Biochemist: The surface our binder covers belongs to a flagellar operon protein (TIGR03826 family) from Pectinatus, and the sequence shown may be one domain of it. It combines helical faces with nearby loops, and it mixes greasy patches with many positive charges. Here are the two chains.
Target: MANKMRNCPECGKIFIDTGAGMCNDCLRKEEQYEVVVCSYLRDNPGSTIKQIYENTGVKEKTIMRMLRAGRFVGKGEINYPCERCGKMIKEGRYCNKCAQELKADIKKIKDTMNQRKQAKENQGKGSIKSRGMYLK
Starting binder: SSKGILKFAREAERIFRELLKNPGAPLPPPPPPPKGASPEERALRKVFEYLMNELWKARKTKKTVEYYYEEFKYYAKELIEMAESQ

Predicted structure:
Amino acid sequence: MANKMRNCPECGKIFIDTGAGMCNDCLRKEEQYEVVVCSYLRDNPGSTIKQIYENTGVKEKTIMRMLRAGRFVGKGEINYPCERCGKMIKEGRYCNKCAQELKADIKKIKDTMNQRKQAKENQGKGSIKSRGMYLK
Amino acid sequence: SSKGILKFAREAERIFRELLKNPGAPLPPPPPPPKGASPEERALRKVFEYLMNELWKARKTKKTVEYYYEEFKYYAKELIEMAESQ
Repeated sequence: MANKMRNCPECGKIFIDTGAGMCNDCLRKEEQYEVVVCSYLRDNPGSTIKQIYENTGVKEKTIMRMLRAGRFVGKGEINYPCERCGKMIKEGRYCNKCAQELKADIKKIKDTMNQRKQAKENQGKGSIKSRGMYLK
Repeated sequence: SSKGILKFAREAERIFRELLKNPGAPLPPPPPPPKGASPEERALRKVFEYLMNELWKARKTKKTVEYYYEEFKYYAKELIEMAESQ
């Protein structure tokens, strides 16, 4: 758990990073931005990131970073694009279709890993029996 | 070669360790896979992408980050072994 002096990625100031990833001035600004964006979303649920920027001045990159940090959970509904296909979504990284496709890919990976593990286990058992006597 | 998957696994572990220290840190956007990445590296990148999406949906806490980091380590171990065995 080493604290490290580094340049703030947001403003460039040198700071001691205790785990926050940005200096205190930028953290304070992020808190202000959160209040502003949440206030806007209260009156304008389902707004897009572009609409929030246009009406609050908070930069789109900042809104997206705060969204990825979970700052808006339970505080407002933002309409933003699926990171794979661009369909507008309200939670997560992907629309339902893209999430299902990714989940199916993970199942295939699991199946391949399990089949290889089973084959390796069987080969080891057969190899042991055919090359030398070893009781299990 | 297994160099690409090992480099990615180390980067992914660094991200998980940062999230363990500060669960409020933003989840990184998915990087594009490098050209020429092995099937195992592409698979591990998909696993990481899936786990980050599950973490996003599950709300980031130390407990949920720990859960998905253990899942990632399991997949990484197996896929690296597959890559090394060619």
How does the binder sit on it?

Structural biologist: Three segments of the binder do the work. Its proline-rich loop, around Pro26 to Pro30, lies along target Arg65, Arg68 and Ala69 and reaches Glu83 and Arg93. Its second helix runs past target Arg93, Tyr94, Leu102 and Ile109. Its third helix faces target Met113, Arg116 and Lys117. Bear in mind that the structures and the outcomes alike are a model's computations, with no experiment behind them. The starting design is our first incumbent.

Biochemist: Take E49I with N53Y, both on the second helix. Glu49 hydrogen-bonds to target Tyr94, while the Asn53 side chain hydrogen-bonds to the backbone of Arg93 and packs against Arg93 and Tyr94. Is the pair predicted to be favourable or unfavourable for binding?

Structural biologist: Unfavourable, so the incumbent stays. Ile49 now packs on target Leu102, and Tyr53 on Tyr94 and Ala99, but both original hydrogen bonds are gone. Further away, binder Leu27 loses its backbone pairing with target Arg68. A likely reason is that the added greasy contact doesn't repay the lost polar ones, though the two mutations can't be separated.

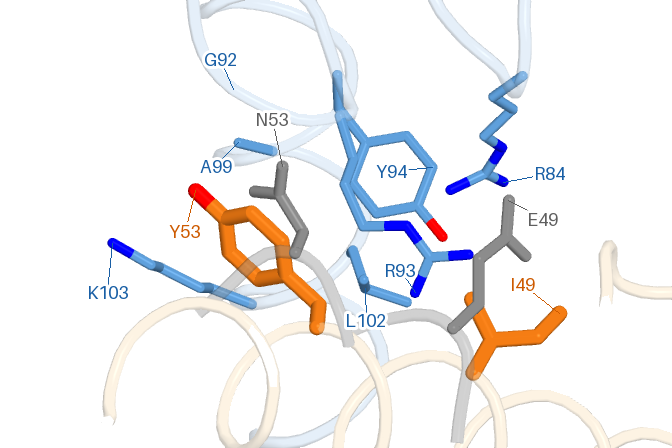
Close-up of E49I and N53Y, with the old side chains in gray, the new ones in orange and target residues including Arg93, Tyr94 and Leu102 in blue. These views use one predicted model apiece and draw its polar contacts as dashes; a bond that most other predictions lack is treated as absent in the text.

Biochemist: Now the same two positions with amides: E49Q and N53Q, again replacing the Tyr94 hydrogen bond and the grip on Arg93's backbone. How does this mutant stack up against the incumbent on predicted binding?

Structural biologist: Roughly level, and it isn't carried forward. Gln53 still hydrogen-bonds to the backbone of target Arg93 and packs on Tyr94. Gln49 makes only light contact with Tyr94 and Leu102. Glutamine is polar like asparagine, which probably explains why the link at position 53 survives the longer side chain.

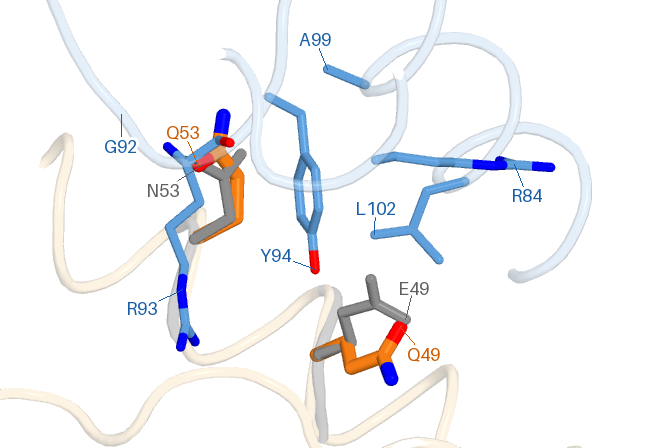
Close-up of E49Q and N53Q, with target Arg93, Tyr94 and Leu102 among the residues drawn.

Biochemist: Next, Y50F and R59M. Tyr50, on the second helix, packs on target Leu102, Lys103 and Ile106. Arg59, in the loop after that helix, packs on Val73. Does the model expect this pair to reduce affinity?

Structural biologist: No, predicted affinity seems steady, and the incumbent stays. Phe50 keeps its packing on Leu102 and Ile106, while Met59 has no lasting contact with the target. Tyr50 was contributing packing rather than a hydrogen bond, so phenylalanine can plausibly do most of its job.

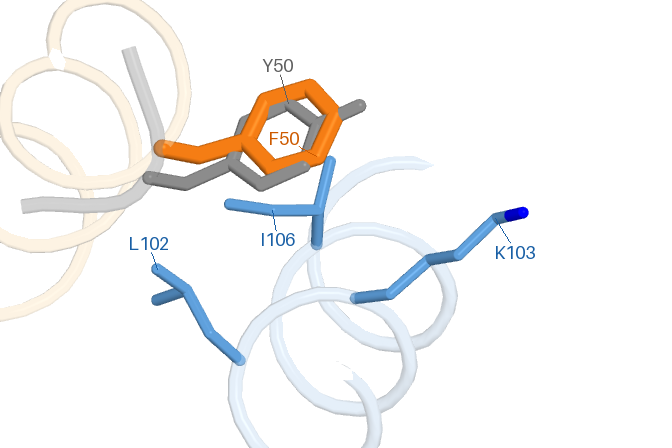
Close-up of Y50F beside target Leu102, Lys103 and Ile106.

Biochemist: Then P26V with Y50I. Pro26 is in the binder's loop, packed on target Arg65, Arg68 and Ala69, and Tyr50 makes the contacts we just described. Tighter or looser predicted binding?

Structural biologist: Much looser, and the incumbent stays. The model doesn't settle on a reliable placement for this mutant, so there are no new contacts to interpret. Isoleucine is greasy but lacks tyrosine's flat ring, which may matter at position 50. The loss of Pro26 could equally be responsible.

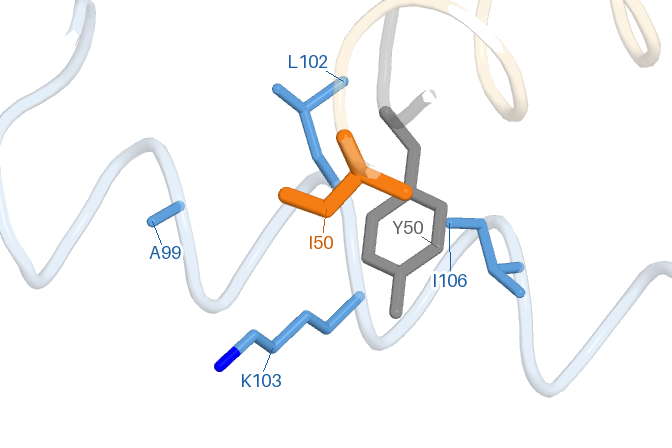
Close-up of Y50I near target Ala99, Leu102, Lys103 and Ile106.

Biochemist: Consider W56F and S85E. Trp56, on the second helix, packs on target Leu67, Arg68, Tyr80, Gly92 and Arg93. Ser85, near the end of the third helix, hydrogen-bonds to Arg116. What is predicted to happen to binding?

Structural biologist: It probably stays level, so neither mutation is kept at this point. Phe56 holds all of those contacts except Tyr80, and Glu85 forms salt bridges with target Arg116 and Lys120. Binder Arg59 lets go of Val73. The new charge pairing may be offset by the smaller ring's reduced packing, but the pair doesn't show that directly.

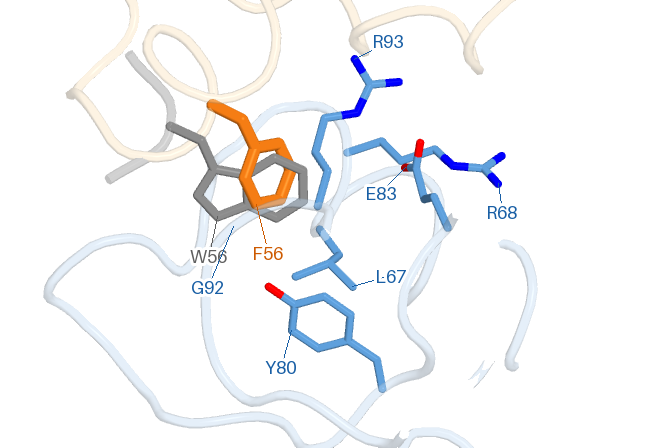
Close-up of W56F, with target Leu67, Arg68, Tyr80 and Arg93 among the residues drawn.

Biochemist: What about E49N and K57G? Glu49 has its hydrogen bond to target Tyr94, and Lys57, further along the same helix, only grazes Gly92. With these two, would the binder be predicted to hold the target more firmly?

Structural biologist: No, about as firmly as before, and the incumbent stays. Asn49 rests lightly against Tyr94 and Leu102, and Gly57 touches nothing consistently. Binder Lys60 picks up a hydrogen bond to the backbone of target Arg68. Lys57 had little contact to lose, which fits the flat result.

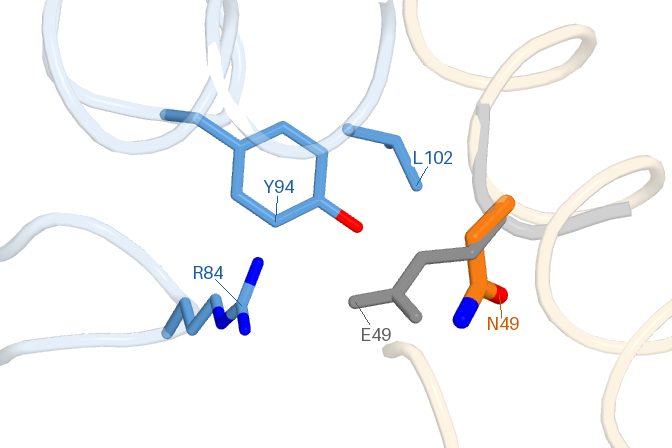
Close-up of E49N near target Arg84, Tyr94 and Leu102.

Biochemist: Let's try V47I on the second helix and M82R on the third. Val47 packs on target Ile106 and Ile109, and Met82 packs on Arg116. Is this predicted to be favourable or unfavourable?

Structural biologist: Neither; it looks neutral, and the incumbent stays. Ile47 keeps both isoleucine contacts, as expected from one greasy side chain replacing another. Arg82 still packs on target Arg116 despite bringing a second positive charge close to it. Binder Tyr75 and Leu79 lose their packing on Ile109.

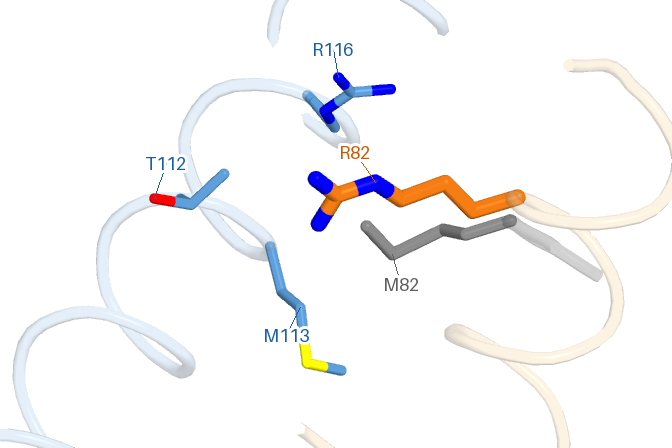
Close-up of M82R beside target Thr112, Met113 and Arg116.

Biochemist: W56F comes back, this time with P32R. Trp56 makes the broad packing contacts already described, while Pro32, in the loop, has no steady contact with the target. How does this mutant compare with the incumbent in the predictions?

Structural biologist: Ahead of it, so P32R and W56F are both carried forward. Phe56 packs on target Leu67, Arg68, Val73, Gly92 and Arg93. Arg32 still touches nothing steadily, and binder Pro30 gains packing on Tyr94. These contacts don't clearly explain the gain, and neither mutation can claim it alone.

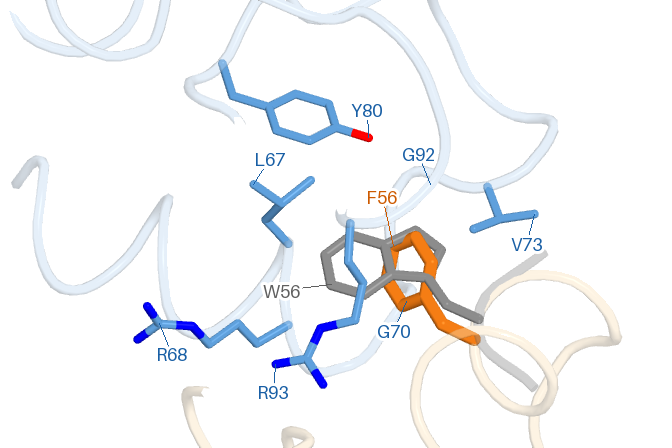
Close-up of W56F, with target Leu67, Arg68, Val73 and Arg93 among the residues drawn.

Biochemist: On that new incumbent, take G24T and A43R. Gly24, at the start of the contacting loop, lightly touches target Ala69 and Arg71. Ala43, on the second helix, packs on Ile109. Is predicted affinity reduced?

Structural biologist: Yes, it seems to decrease, and the incumbent stays. Thr24 brushes only Ala69, while Arg43 still packs on Ile109. Binder Lys46 now sits close to target Arg84, a like charge. That repulsion may contribute, as may adding another positive charge to a binder facing so many, but the blame can't be assigned to one mutation.

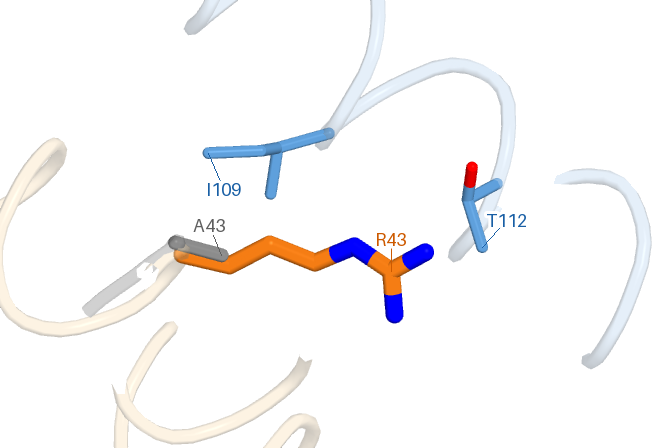
Close-up of A43R beside target Ile109 and Thr112.

Biochemist: Now P26H with E78D. Pro26 packs on target Arg65, Arg68 and Ala69. Glu78, on the third helix, packs on Met113 and forms salt bridges with Arg116 and Lys117. Does the model predict tighter or looser binding?

Structural biologist: Looser, so the incumbent stays. His26 keeps only Arg68, and Asp78 keeps Met113 and Lys117 but loses Arg116. The backbone pairing between binder Leu27 and target Arg68 also disappears. Aspartate carries the same charge on a shorter side chain, which could account for the missing salt bridge; the histidine may do harm as well.

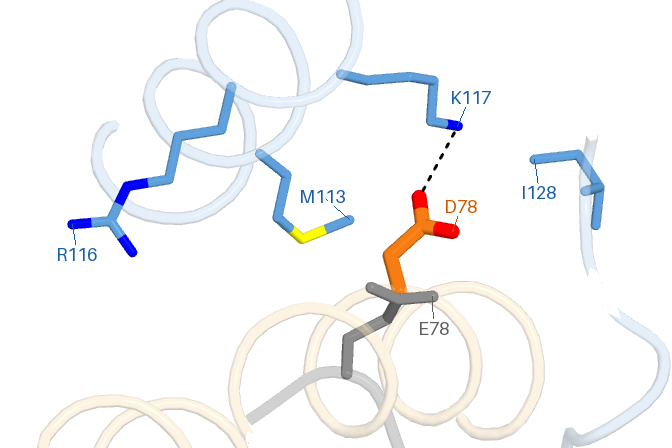
Close-up of E78D near target Met113, Arg116, Lys117 and Ile128.

Biochemist: Next come A25L and S85E. Ala25, in the loop, skims target Arg68 and Ala69, and Ser85 in this incumbent only skims Arg116. What is predicted to happen to binding?

Structural biologist: Binding probably improves, and both mutations join the incumbent. Leu25 packs on target Ala20, and Glu85 makes salt bridges with Arg116 and Lys120. A larger greasy side chain in one place and a negative charge facing two positive ones in the other both make sense, though their shares of the gain are unknown.

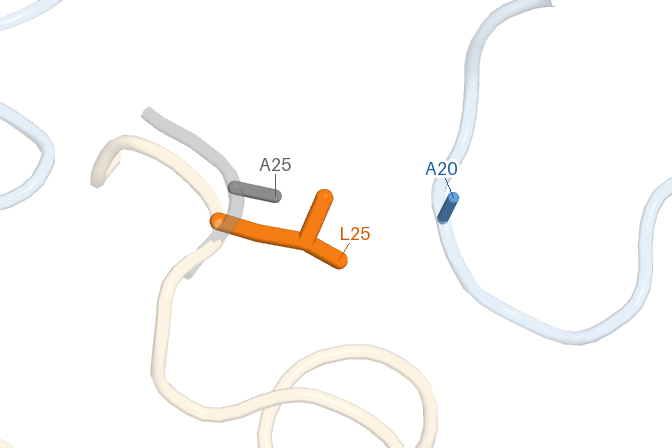
Close-up of A25L beside target Ala20.

Biochemist: With those in place, consider L27Q and Y74F. Leu27 pairs backbone to backbone with target Arg68 and packs on Arg93. Tyr74, on the third helix, packs on Met113 and hydrogen-bonds to Lys117. Would this mutant be predicted to hold on more firmly?

Structural biologist: No, far less firmly, and the incumbent stays. Gln27 only grazes Arg68 and Arg93, without the backbone pairing. Phe74 keeps Met113 but not the hydrogen bond to Lys117. Nearby, binder Pro26, Pro30 and Phe56 each lose a contact. Swapping a greasy side chain for a polar one may have loosened the loop, though Y74F remains a possible contributor.

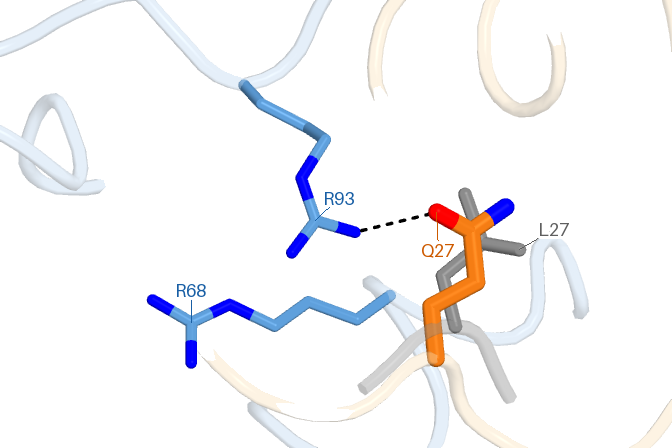
Close-up of L27Q near target Arg68 and Arg93.

Biochemist: P29D and R59Y are both in loops. Pro29 makes faint contact with target Arg68 and Arg93, and Arg59 packs on Val73. Is the pair predicted to be favourable or unfavourable?

Structural biologist: Unfavourable; the incumbent stays. Asp29 does gain a salt bridge with target Arg68, but Tyr59 finds no steady partner. Meanwhile, binder Pro26 loses Arg68, and Leu27 loses both its backbone pairing and its packing on Arg93. The new charge pair probably comes at the expense of the neighbouring loop contacts.

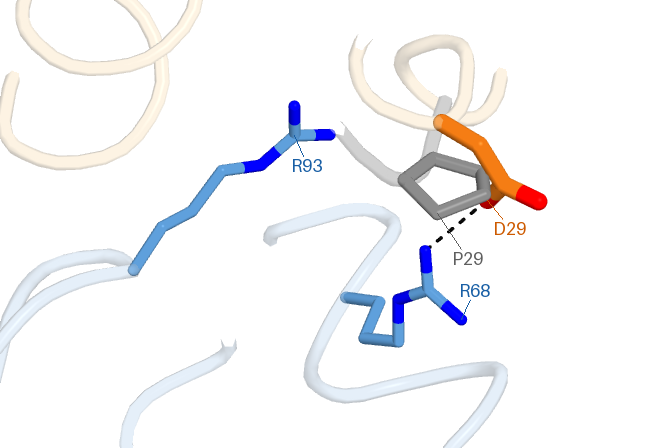
Close-up of P29D near target Arg68 and Arg93.

Biochemist: How about K57H and E85I? Lys57 packs on target Gly92, and Glu85 holds its salt bridges with Arg116 and Lys120. Where does the model place this mutant relative to the incumbent?

Structural biologist: Behind it, so nothing changes. His57 barely reaches Gly92, and Ile85 has only slight contact with Arg116. Binder Asn53 also loses its hydrogen bond to the backbone of target Arg93. An uncharged side chain can't form salt bridges, so E85I is a plausible culprit, but not an isolated one.

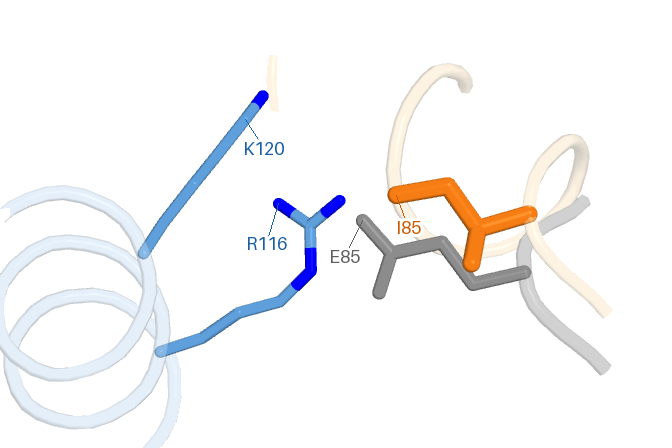
Close-up of E85I beside target Arg116 and Lys120.

Biochemist: Now two conservative changes, E49D and K60R. Glu49 hydrogen-bonds to target Tyr94 and packs on Tyr94 and Leu102. The Lys60 side chain hydrogen-bonds to the backbone of Ala69 and packs on that residue. Is affinity predicted to fall?

Structural biologist: No, it seems steady, and the incumbent stays. Asp49 has only light contact with Tyr94 and Leu102. Arg60 still packs on Ala69, but now hydrogen-bonds to the backbone of Arg68 instead. Arginine, like lysine, is long and positively charged, which probably lets it fill the same role.

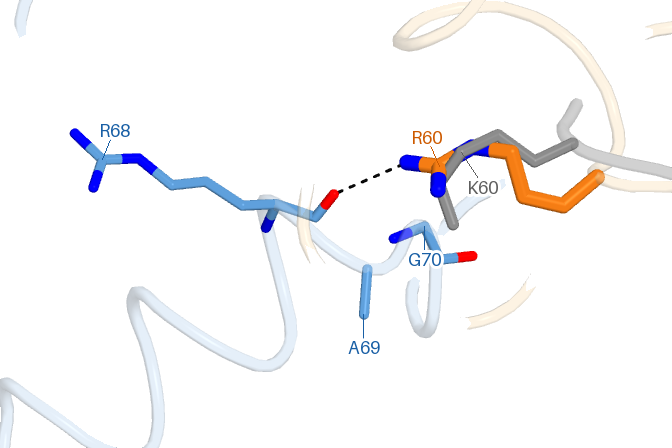
Close-up of K60R near target Arg68, Ala69 and Gly70.

Biochemist: On the third helix, take Y74T and E81S. Tyr74 packs on target Met113 and hydrogen-bonds to Lys117, and Glu81 forms a salt bridge with Arg116. Tighter or looser, by the predictions?

Structural biologist: Neither, really, and the incumbent stays. Thr74 just grazes Met113, and Ser81 hydrogen-bonds to Arg116 in place of the salt bridge. Other acidic side chains, Glu78 and Glu85, are there to face Arg116, which may soften the loss. The result also hints that Tyr74's hydrogen bond is dispensable, which shifts suspicion for the earlier L27Q and Y74F result towards Leu27.

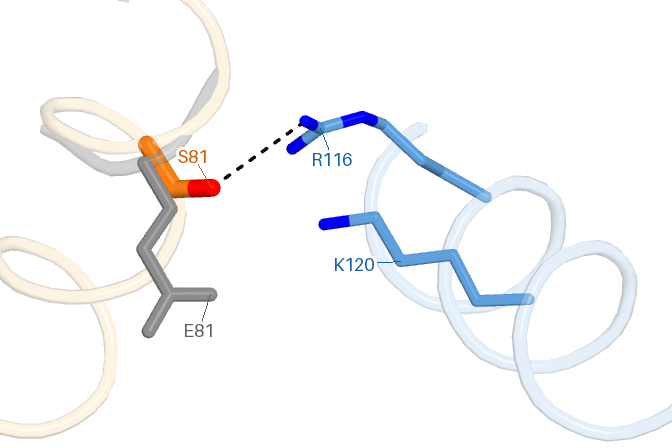
Close-up of E81S beside target Arg116 and Lys120.

Biochemist: Then L27F with K60F. Leu27 has its backbone pairing with target Arg68 and its packing on Arg93, while Lys60 grips the backbone of Ala69. What would you expect for binding?

Structural biologist: The model has it deteriorating sharply, so the incumbent stays. Phe27 moves onto Ala69 and loses the backbone pairing. Phe60 scarcely meets Gly70, and Pro30 loses Glu83 and Tyr94. The bulkier ring at position 27 may not fit the loop's position, while phenylalanine at 60 can't replace lysine's side-chain hydrogen bond. Either could matter.

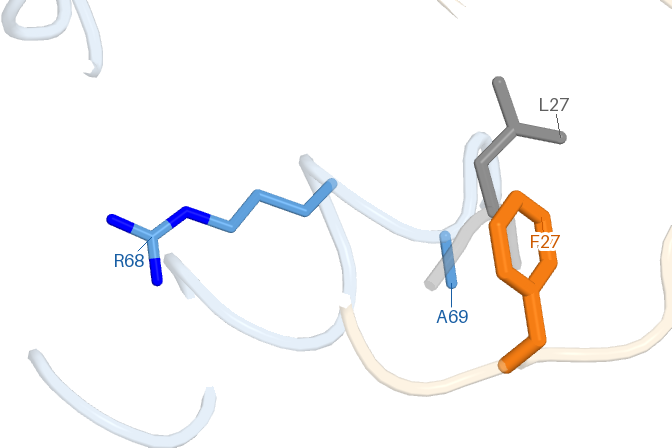
Close-up of L27F near target Arg68 and Ala69, with the old binder laid onto the new pose.

Biochemist: And L25P with E78Q? Leu25 packs on target Ala20. Glu78 packs on Met113 and Lys117 and forms a salt bridge with Arg116. Would the binder be predicted to hold the target more firmly?

Structural biologist: No, less firmly, and the incumbent stays. Pro25 still packs on Ala20, and Gln78 keeps Met113 while exchanging the salt bridge for a hydrogen bond to Arg116. Binder Leu27 again loses its backbone pairing with target Arg68. Removing Glu78's negative charge probably weakens that corner, but the loop change may share the blame.

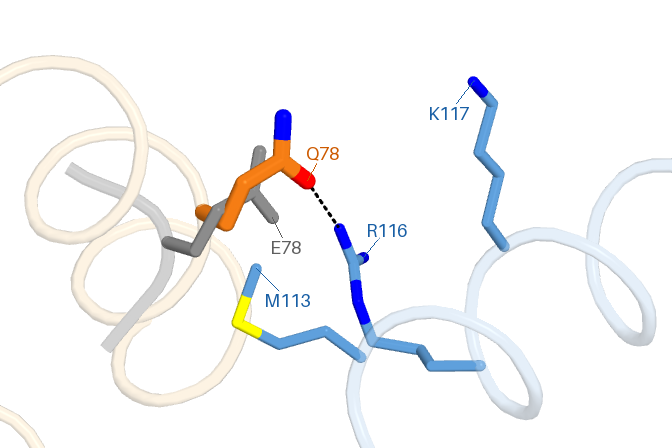
Close-up of E78Q near target Met113, Arg116 and Lys117.

Biochemist: So which design stands as the overall best?

Structural biologist: The one carrying A25L, P32R, W56F and S85E, which is predicted to bind better than the start.
Final binder: SSKGILKFAREAERIFRELLKNPGLPLPPPPRPPKGASPEERALRKVFEYLMNELFKARKTKKTVEYYYEEFKYYAKELIEMAEEQ

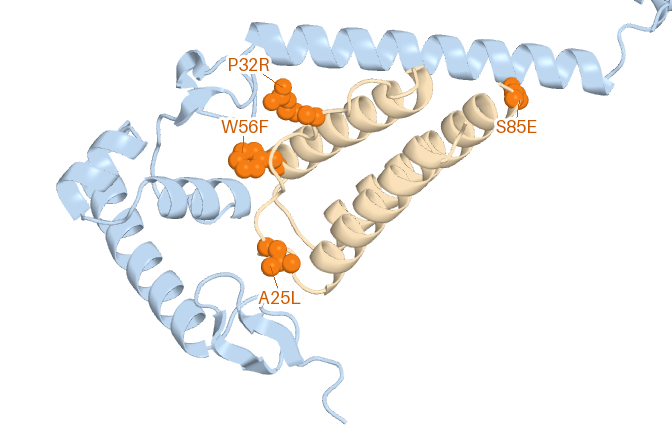
The whole final complex, with the target in pale blue, the binder in pale orange and the side chains that differ from the start as orange spheres.

Biochemist: What does this target want from a binder, then?

Structural biologist: First, the predictions favor a well-seated loop. Leu27 looks central: both replacements came in pairs that fell far behind, and every modelled pose that lost its backbone pairing with target Arg68 ranked worse. Keep Pro26 too, since valine and histidine both appeared in losing pairs.

On the second helix, position 50 seems to want an aromatic ring against Leu102 and Ile106, and phenylalanine is as acceptable there as tyrosine. Position 53 favors a polar side chain that reaches the backbone of Arg93; asparagine and glutamine both manage it. Position 49 tolerates several polar choices, so its hydrogen bond to Tyr94 seems helpful at most. Phenylalanine suits position 56, and position 60 favors a long, positive side chain.

On the third helix, the predictions favor negative charge facing Arg116, Lys117 and Lys120. Keep glutamate at 78 and 85, while 81 is more forgiving. Avoid trading these polar links for greasy side chains, or disturbing the loop to gain one new salt bridge. Most mutations came in pairs, so treat the advice on single positions as leads to test.